Editing a nanobody against a DUF3168 domain-containing protein

Target, a DUF3168 domain-containing protein from Pseudomonadota: MANPTFESIRLAIERRLATWDGVPVEYDGAPHCPALKAAIEAKQSWVRCTIQHTQSITAGIGSSPCVRRTGLVQFQVFTDRLKSSRPAALLADSLAAHFEYYQDGQFETQAASVQRIGDSDGWYMYLVSLPFRMG

Starting nanobody (VHH): DVQLVESGGGLVQPGGSLRLSCAASGFTLSTKSLGWFRQAPGKEREFIGTIIGAVDLPWYAVSEKGRFTISRDNSKNTLYLQMNSLRPEDTAVYYCARVYGGFLGENVEYWGQGTLVTVSS

Structure prediction before any mutation:
Amino acid sequence: MANPTFESIRLAIERRLATWDGVPVEYDGAPHCPALKAAIEAKQSWVRCTIQHTQSITAGIGSSPCVRRTGLVQFQVFTDRLKSSRPAALLADSLAAHFEYYQDGQFETQAASVQRIGDSDGWYMYLVSLPFRMG
Amino acid sequence: DVQLVESGGGLVQPGGSLRLSCAASGFTLSTKSLGWFRQAPGKEREFIGTIIGAVDLPWYAVSEKGRFTISRDNSKNTLYLQMNSLRPEDTAVYYCARVYGGFLGENVEYWGQGTLVTVSS
Repeated sequence: MANPTFESIRLAIERRLATWDGVPVEYDGAPHCPALKAAIEAKQSWVRCTIQHTQSITAGIGSSPCVRRTGLVQFQVFTDRLKSSRPAALLADSLAAHFEYYQDGQFETQAASVQRIGDSDGWYMYLVSLPFRMG
Repeated sequence: DVQLVESGGGLVQPGGSLRLSCAASGFTLSTKSLGWFRQAPGKEREFIGTIIGAVDLPWYAVSEKGRFTISRDNSKNTLYLQMNSLRPEDTAVYYCARVYGGFLGENVEYWGQGTLVTVSS
């Protein structure tokens, strides 16, 4: 029985995001594609996805223990500060609804939390956080 | 069955304006993203922009340069493209499309038939 890998966690999150009907997403610090770079320059809404792993838990008995990996998937939702903040809240709700209580094999998420972080560098920012486990 | 029917194309002089409509059937606009594309003669299909369904948020490709506005009327299940300050290079077949999971319009689920816009004096 193979333990879940950090790459399998990333893939599960990416697969779920690929079906989200929303704005462009920067995955885990990847280089911005031309469309995302253009959107940022034009102050169009976008999202940054960050995966924060926490301490793994041994789950199992005997000489070949299973490992449960846990953490947070976080989405920073950016919208133009000079426009209404309502789109940021709606995007945050859409992400929360798309991701909370999601299962893909051994990957599971729990209830989303949404925080209005405020603004910086001309952007409103909301933070959507989802605890996850794999294993 | 999903259907997308464009209308409003035609001949317009440079500097003019035109509003395209896309009547949708077989789904509710407020739950799916619809977008506009165009294909000029001899060119690849170009994404113009979209309205993200559940959040009613317009999102534009930078190439439109602020001259185009996308809107929708959920009571009529209709998407609109308002084109202002038209130029000869805007001559193209304009397509409405239902898109999925994509800010780039890379995942098109359904295409309309297209409506021709010709900008010439």

The site comprised target loops around Asp21 and Gln44 and the neighbouring helices. In the starting binder, Ser33 of CDR1 hydrogen-bonded to target Asp21. CDR2 covered target Gly22 to Pro24 and a hydrophobic patch of Pro87, Leu90 and Leu91, while CDR3 reached target Thr19, Pro24, Cys33 and Ala35. Numbering is sequential along each chain, with no antibody scheme applied. All structures and outcomes were computed, and none was confirmed by experiment. Each variant was made from the best design so far and compared with it.

1. The predicted outcome of V55L for engagement of the target was a large loss. Binder Val55 had rested against target Leu90 and Leu91, but the variant could not be placed reliably. Leucine is also hydrophobic but branches farther from the backbone, so shape may have been the problem. The edit was dropped.

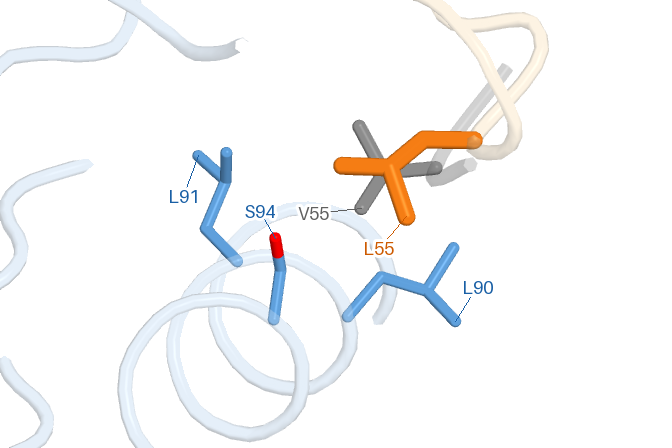
V55L, with the old side chain in gray, the new one in orange and target Leu90, Leu91 and Ser94 in blue. Only one of the repeated predictions is pictured each time, with dashes for its possible hydrogen bonds; the text counts only contacts that most of the models share.

2. With W59T+F103V, the binder was predicted to bind far less tightly. Its Trp59 had contacted target Val23, Pro24, Ala39 and Gln44 and hydrogen-bonded to the Ser45 backbone, while its Phe103 had met target Pro24 and Cys33. Both aromatic side chains went together and no dependable complex emerged, leaving their shares of the loss unknown. Neither edit was kept.

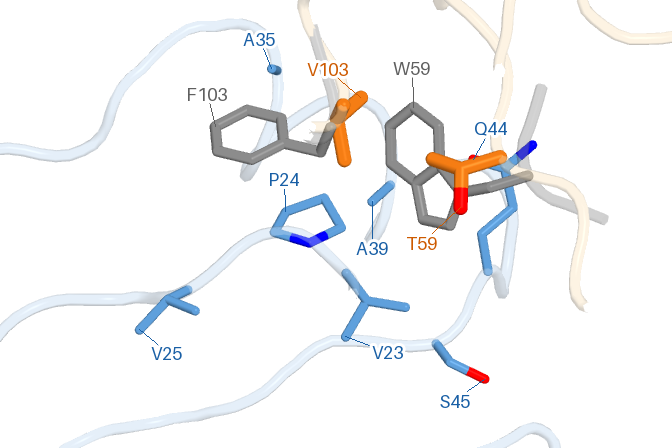
W59T+F103V, with target Val23, Pro24, Ala39, Gln44 and Ser45.

3. The G101Y+L104Y variant was expected to lose much of its affinity and was discarded. Binder Gly101 had only grazed target Ala18, Trp20 and Asp21, and binder Leu104 had leaned on target Ala35. Two bulky rings may have crowded CDR3, although the variant's placement was too uncertain to show this.

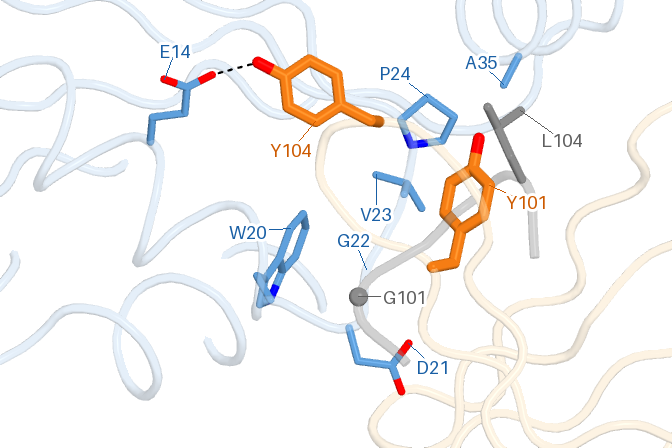
G101Y+L104Y, with target Glu14, Trp20 to Pro24, and Ala35.

4. The computed binding verdict for W59S+Y100L was much worse. Binder Tyr100 had touched target Thr19 and hydrogen-bonded to its backbone. A leucine side chain cannot make that bond, and serine offers little of tryptophan's surface. Either could have mattered, but the binding geometry was unresolved. The starting design was retained.

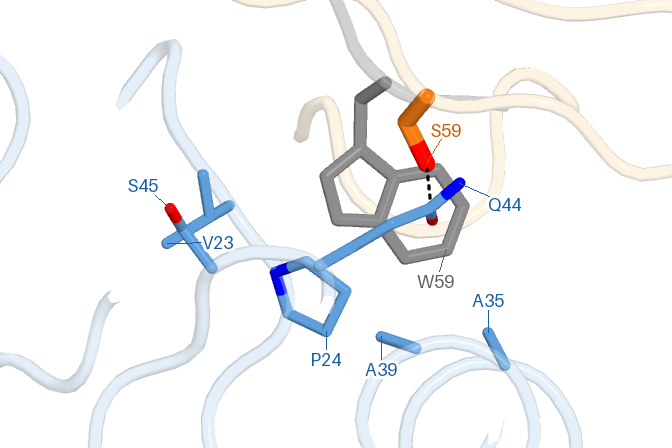
W59S, with target Val23, Pro24, Ala39, Gln44 and Ser45.

5. The outcome of I52L+V55I for modelled engagement was a large loss. Binder Ile52 had lain against target Gly22, and binder Val55 against target Leu90 and Leu91. Although both edits preserved hydrophobic character, no trustworthy arrangement was found, and their effects could not be separated. The pair was set aside.

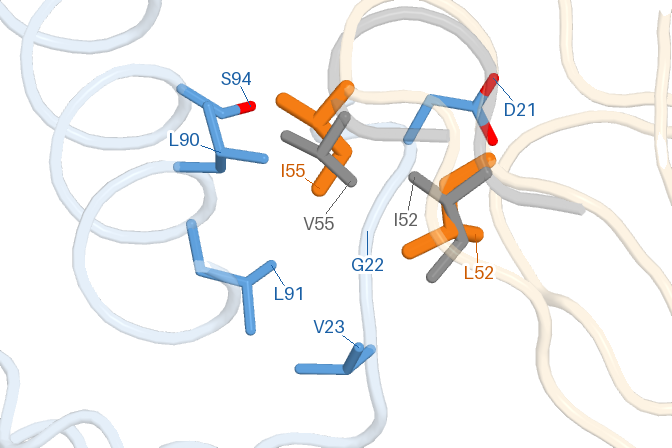
I52L+V55I, with target Asp21, Gly22, Val23, Leu90 and Leu91.

6. With W59L+G101E, the modelled binder appeared to hold the target far less tightly. Leucine lacked the ring NH that binder Trp59 had offered to target Ser45, and glutamate put a negative charge at a position that had been near target Asp21. Without a reliable structure, both explanations remained inferences. Neither edit went forward.

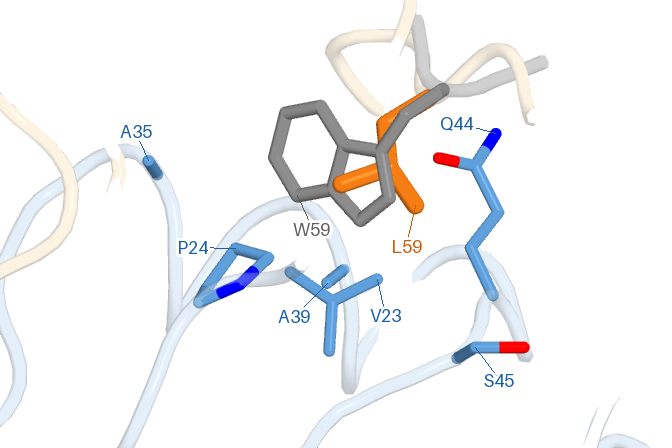
W59L, with target Val23, Pro24, Ala39, Gln44 and Ser45.

7. The A54V+F103T variant gained predicted affinity and became the best design so far. Binder Ala54 had made no consistent contact, whereas valine reached target Ser94. Binder Thr103 met target Ala18, replacing phenylalanine's contacts with Pro24 and Cys33. The binder's Val55 also picked up target Pro87, its Tyr100 met target Asp21, and its Asn107 hydrogen-bonded to the target's Ala18 backbone. In exchange, binder Trp59 left target Val23, and binder Tyr100 lost its bond to target Thr19. The loops seemed to have resettled, with neither edit separately creditable.

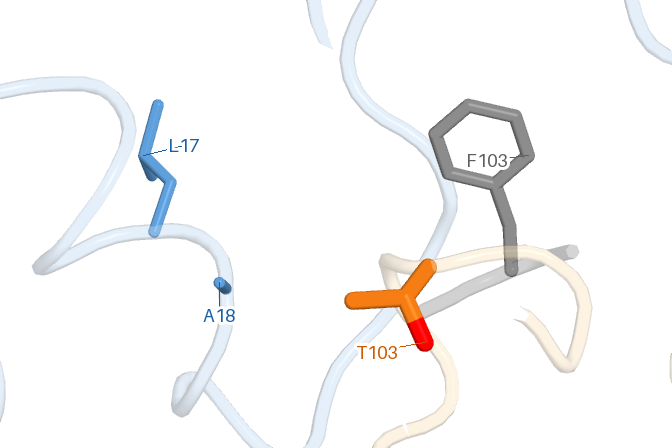
F103T, with target Leu17 and Ala18 and the old binder overlaid on the new pose.

8. The predicted binding verdict for K32N+W59Y was much worse, and both edits were dropped. Binder Lys32 had only brushed target Asp21, while binder Trp59 had held target Pro24, Ala39, Gln44 and Ser45. The variant found no well-defined position. Tyrosine may have been a poor match for tryptophan's footprint, though removing a positive charge near the aspartate could also have contributed.

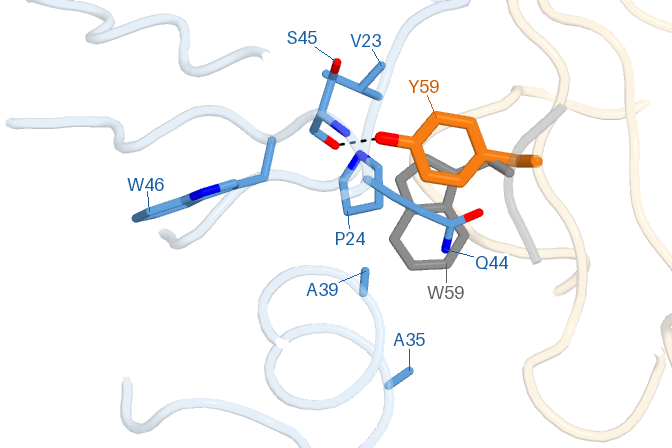
W59Y, with target Pro24, Ala39, Gln44, Ser45 and Trp46.

9. The computed outcome of S33F+Y100K for engagement was a large loss. Binder Ser33 had hydrogen-bonded to target Asp21, and binder Tyr100 had covered target Thr19, Trp20 and Asp21. The new contacts could not be established, but replacing a small hydrogen-bond donor and an aromatic ring plausibly disrupted the fit around that aspartate. The variant was discarded.

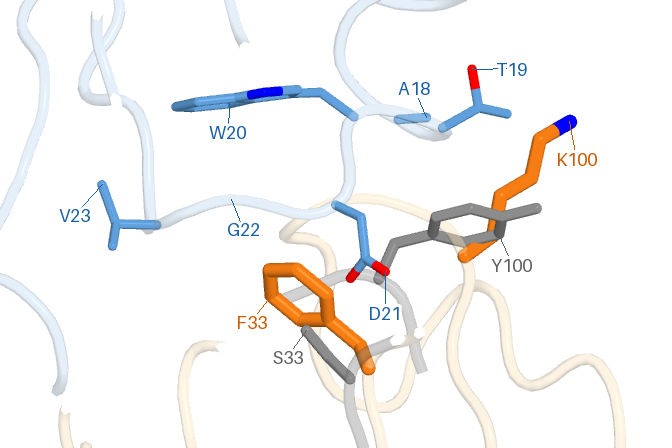
S33F+Y100K overlaid on the earlier design's pose, with target Ala18 to Val23.

10. With V55A+N107D, the binder was expected to bind less tightly. Its Ala55 still touched target Pro87 and Leu91 but no longer reached Leu90. Its Asp107, lacking asparagine's amide donor, lost the hydrogen bond to the target's Ala18 backbone, and binder Thr103 left that residue too. Either edit could have accounted for the decline, and neither was kept.

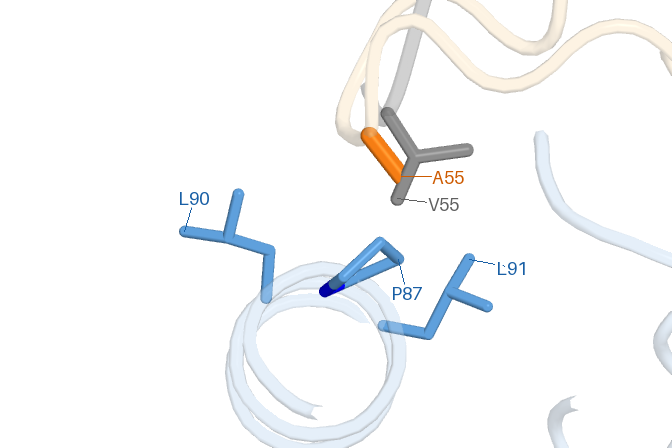
V55A, with target Pro87, Leu90 and Leu91.

11. The V55I variant gained modelled affinity and was carried forward. Binder Ile55 kept valine's contacts with target Pro87, Leu90 and Leu91, and binder Val54 now reached target Leu90. Isoleucine adds a carbon while retaining valine's branch next to the backbone, which may explain why it suited this patch where leucine had not. This also cast suspicion on I52L in variant 5, although both earlier comparisons had a different parent.

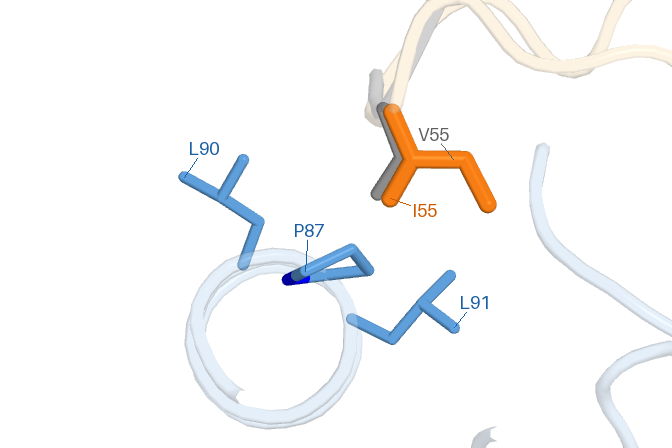
V55I, with target Pro87, Leu90 and Leu91.

12. The modelled binding verdict for I52N was much worse. Binder Ile52 had nestled against target Gly22 and Val23. Asparagine instead hydrogen-bonded to the target's Asp21 backbone, while binder Tyr100 lost contact with that aspartate. The new bond apparently did not repay the lost nonpolar packing, so isoleucine stayed.

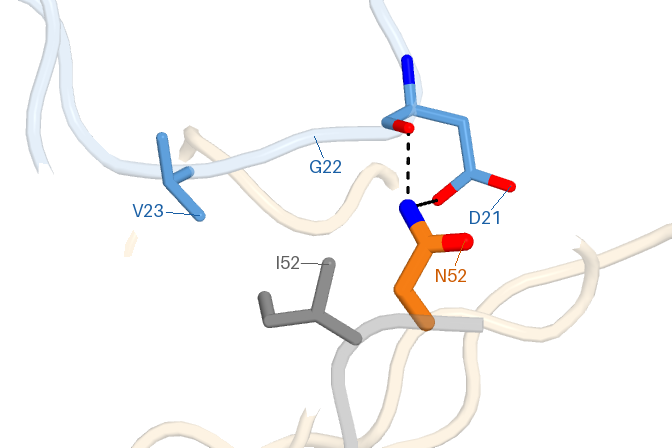
I52N, with target Asp21, Gly22 and Val23.

13. The outcome of R98K+G101H for predicted engagement was a large loss. Binder Arg98 had formed a salt bridge with target Asp21, which lysine did not maintain despite its like charge. Binder His101 traded glycine's backbone hydrogen bond to that aspartate for bonds to the target's Leu17 and Trp20 backbones, also packing against these residues and Ala18, Val23 and Val25. Meanwhile, binder Val54, Gly102 and Thr103 lost their respective links to target Leu90, Gly22 and Ala18. The lost interactions seemed to outweigh the new ones, and both edits were dropped.

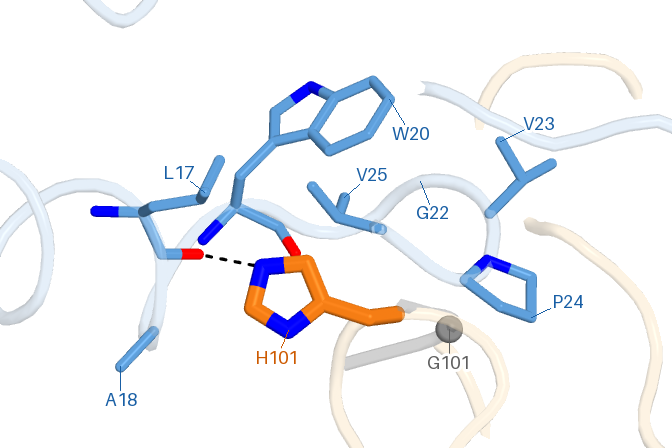
G101H, with target Leu17, Ala18, Trp20, Val23 and Val25.

14. With T31G+G102A, the binder was predicted to bind more tightly and became the best design so far. Binder position 31 only skimmed target Asp21, before and after. Binder Ala102 gave up glycine's backbone hydrogen bond with target Gly22 and sat lightly against that loop. The binder's Ser33 side chain shifted its hydrogen bond from the side chain of target Asp21 to its backbone, where the backbones of binder Gly53 and Val54 also gained bonds. The benefit was therefore probably indirect, and could not be assigned to either edit.

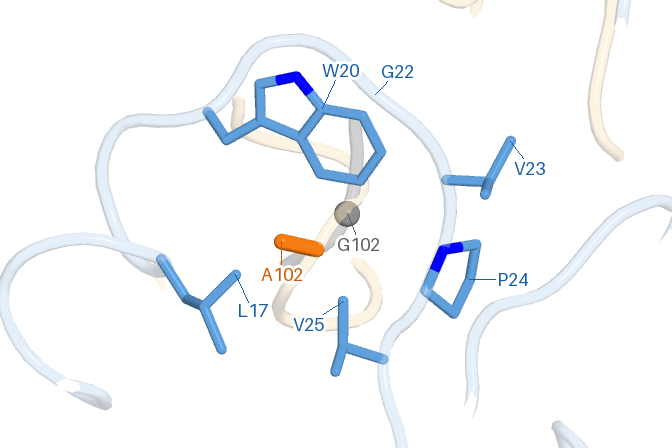
G102A, with target Leu17, Trp20 and Gly22 to Val25.

15. The I52N+L104I variant lost much of its computed affinity and was set aside. Binder Ile104 touched target Pro24, as leucine had. Binder Asn52 kept target Gly22 but lost Val23, binder Val54 lost its packing and backbone bond with target Asp21, and binder Trp59 lost its bond to target Ser45. Given variant 12, I52N could have sufficed, leaving the effect of L104I unknown.

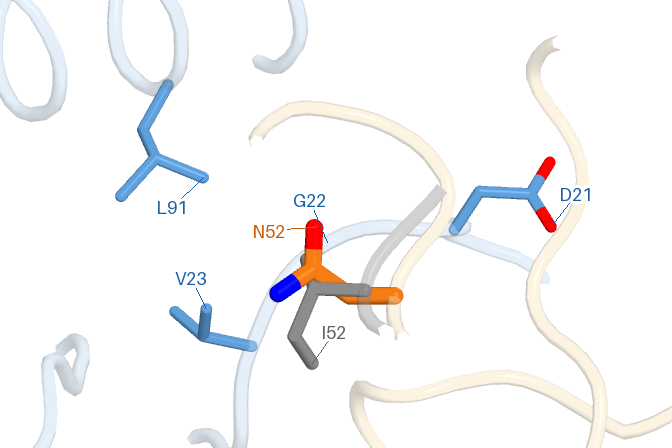
I52N, with target Asp21, Gly22, Val23 and Leu91.

16. The computed binding verdict for I52N+T103R was much worse, and neither edit was kept. Binder Asn52 touched target Gly22 and bonded to the Asp21 backbone, but binder Val54 lost its hold on both residues. Binder Arg103 only grazed target Glu14, Ala18 and Tyr27, where threonine had packed against Ala18. Asparagine was again a likely cause, and arginine's share remained unresolved.

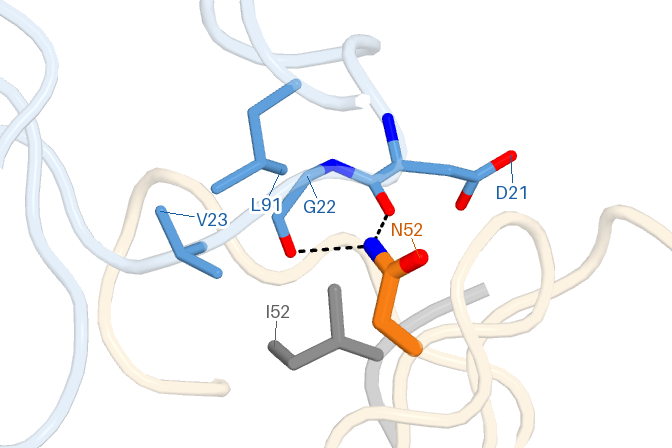
I52N, with target Asp21, Gly22, Val23 and Leu91.

The overall best was variant 14, which carried T31G+A54V+V55I+G102A+F103T. It had a confidently modelled interface and was predicted to bind far better than the starting design.

Final nanobody: DVQLVESGGGLVQPGGSLRLSCAASGFTLSGKSLGWFRQAPGKEREFIGTIIGVIDLPWYAVSEKGRFTISRDNSKNTLYLQMNSLRPEDTAVYYCARVYGATLGENVEYWGQGTLVTVSS

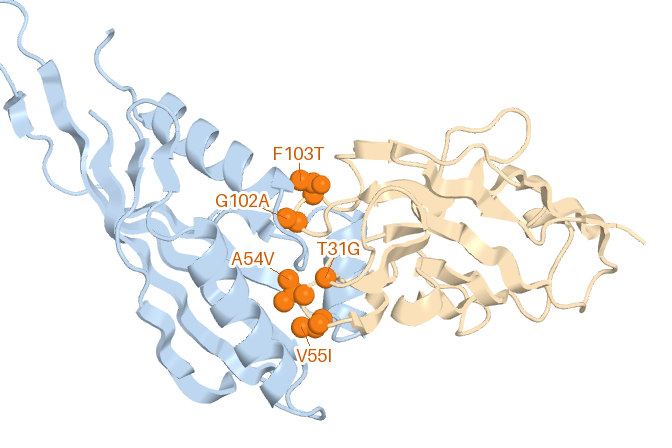
The whole final complex, with the target in pale blue, the binder in pale orange and side chains that differ from the start as orange spheres.

The predictions favored a binder that surrounded target Asp21, using a salt bridge from its Arg98, hydrogen bonds from Ser33 and the Gly53 and Val54 backbones, and packing from Tyr100. They also favored hydrophobic side chains branched next to the backbone in CDR2: Ile52 against target Gly22 and Val23, and Val54 and Ile55 against the target helix bearing Leu90 and Leu91. Binder Trp59 supplied a broad ring and a hydrogen bond to target Ser45, beside the bond from the binder's Tyr60 backbone to target Gln44. Binder Thr103 and Asn107 held target Ala18, and the binder's small Gly31 and Ala102 were favored as a pair.

The clearest binder edits to avoid were asparagine at 52 and leucine at 55, each disfavored on its own. Every variant replacing binder Ser33, Trp59, Arg98, Tyr100 or Gly101 was also predicted to bind much worse, though always alongside another edit. Similar chemistry or added contacts did not ensure a predicted gain, and the favored designs preserved both the hold on target Asp21 and the hydrophobic fit beside it.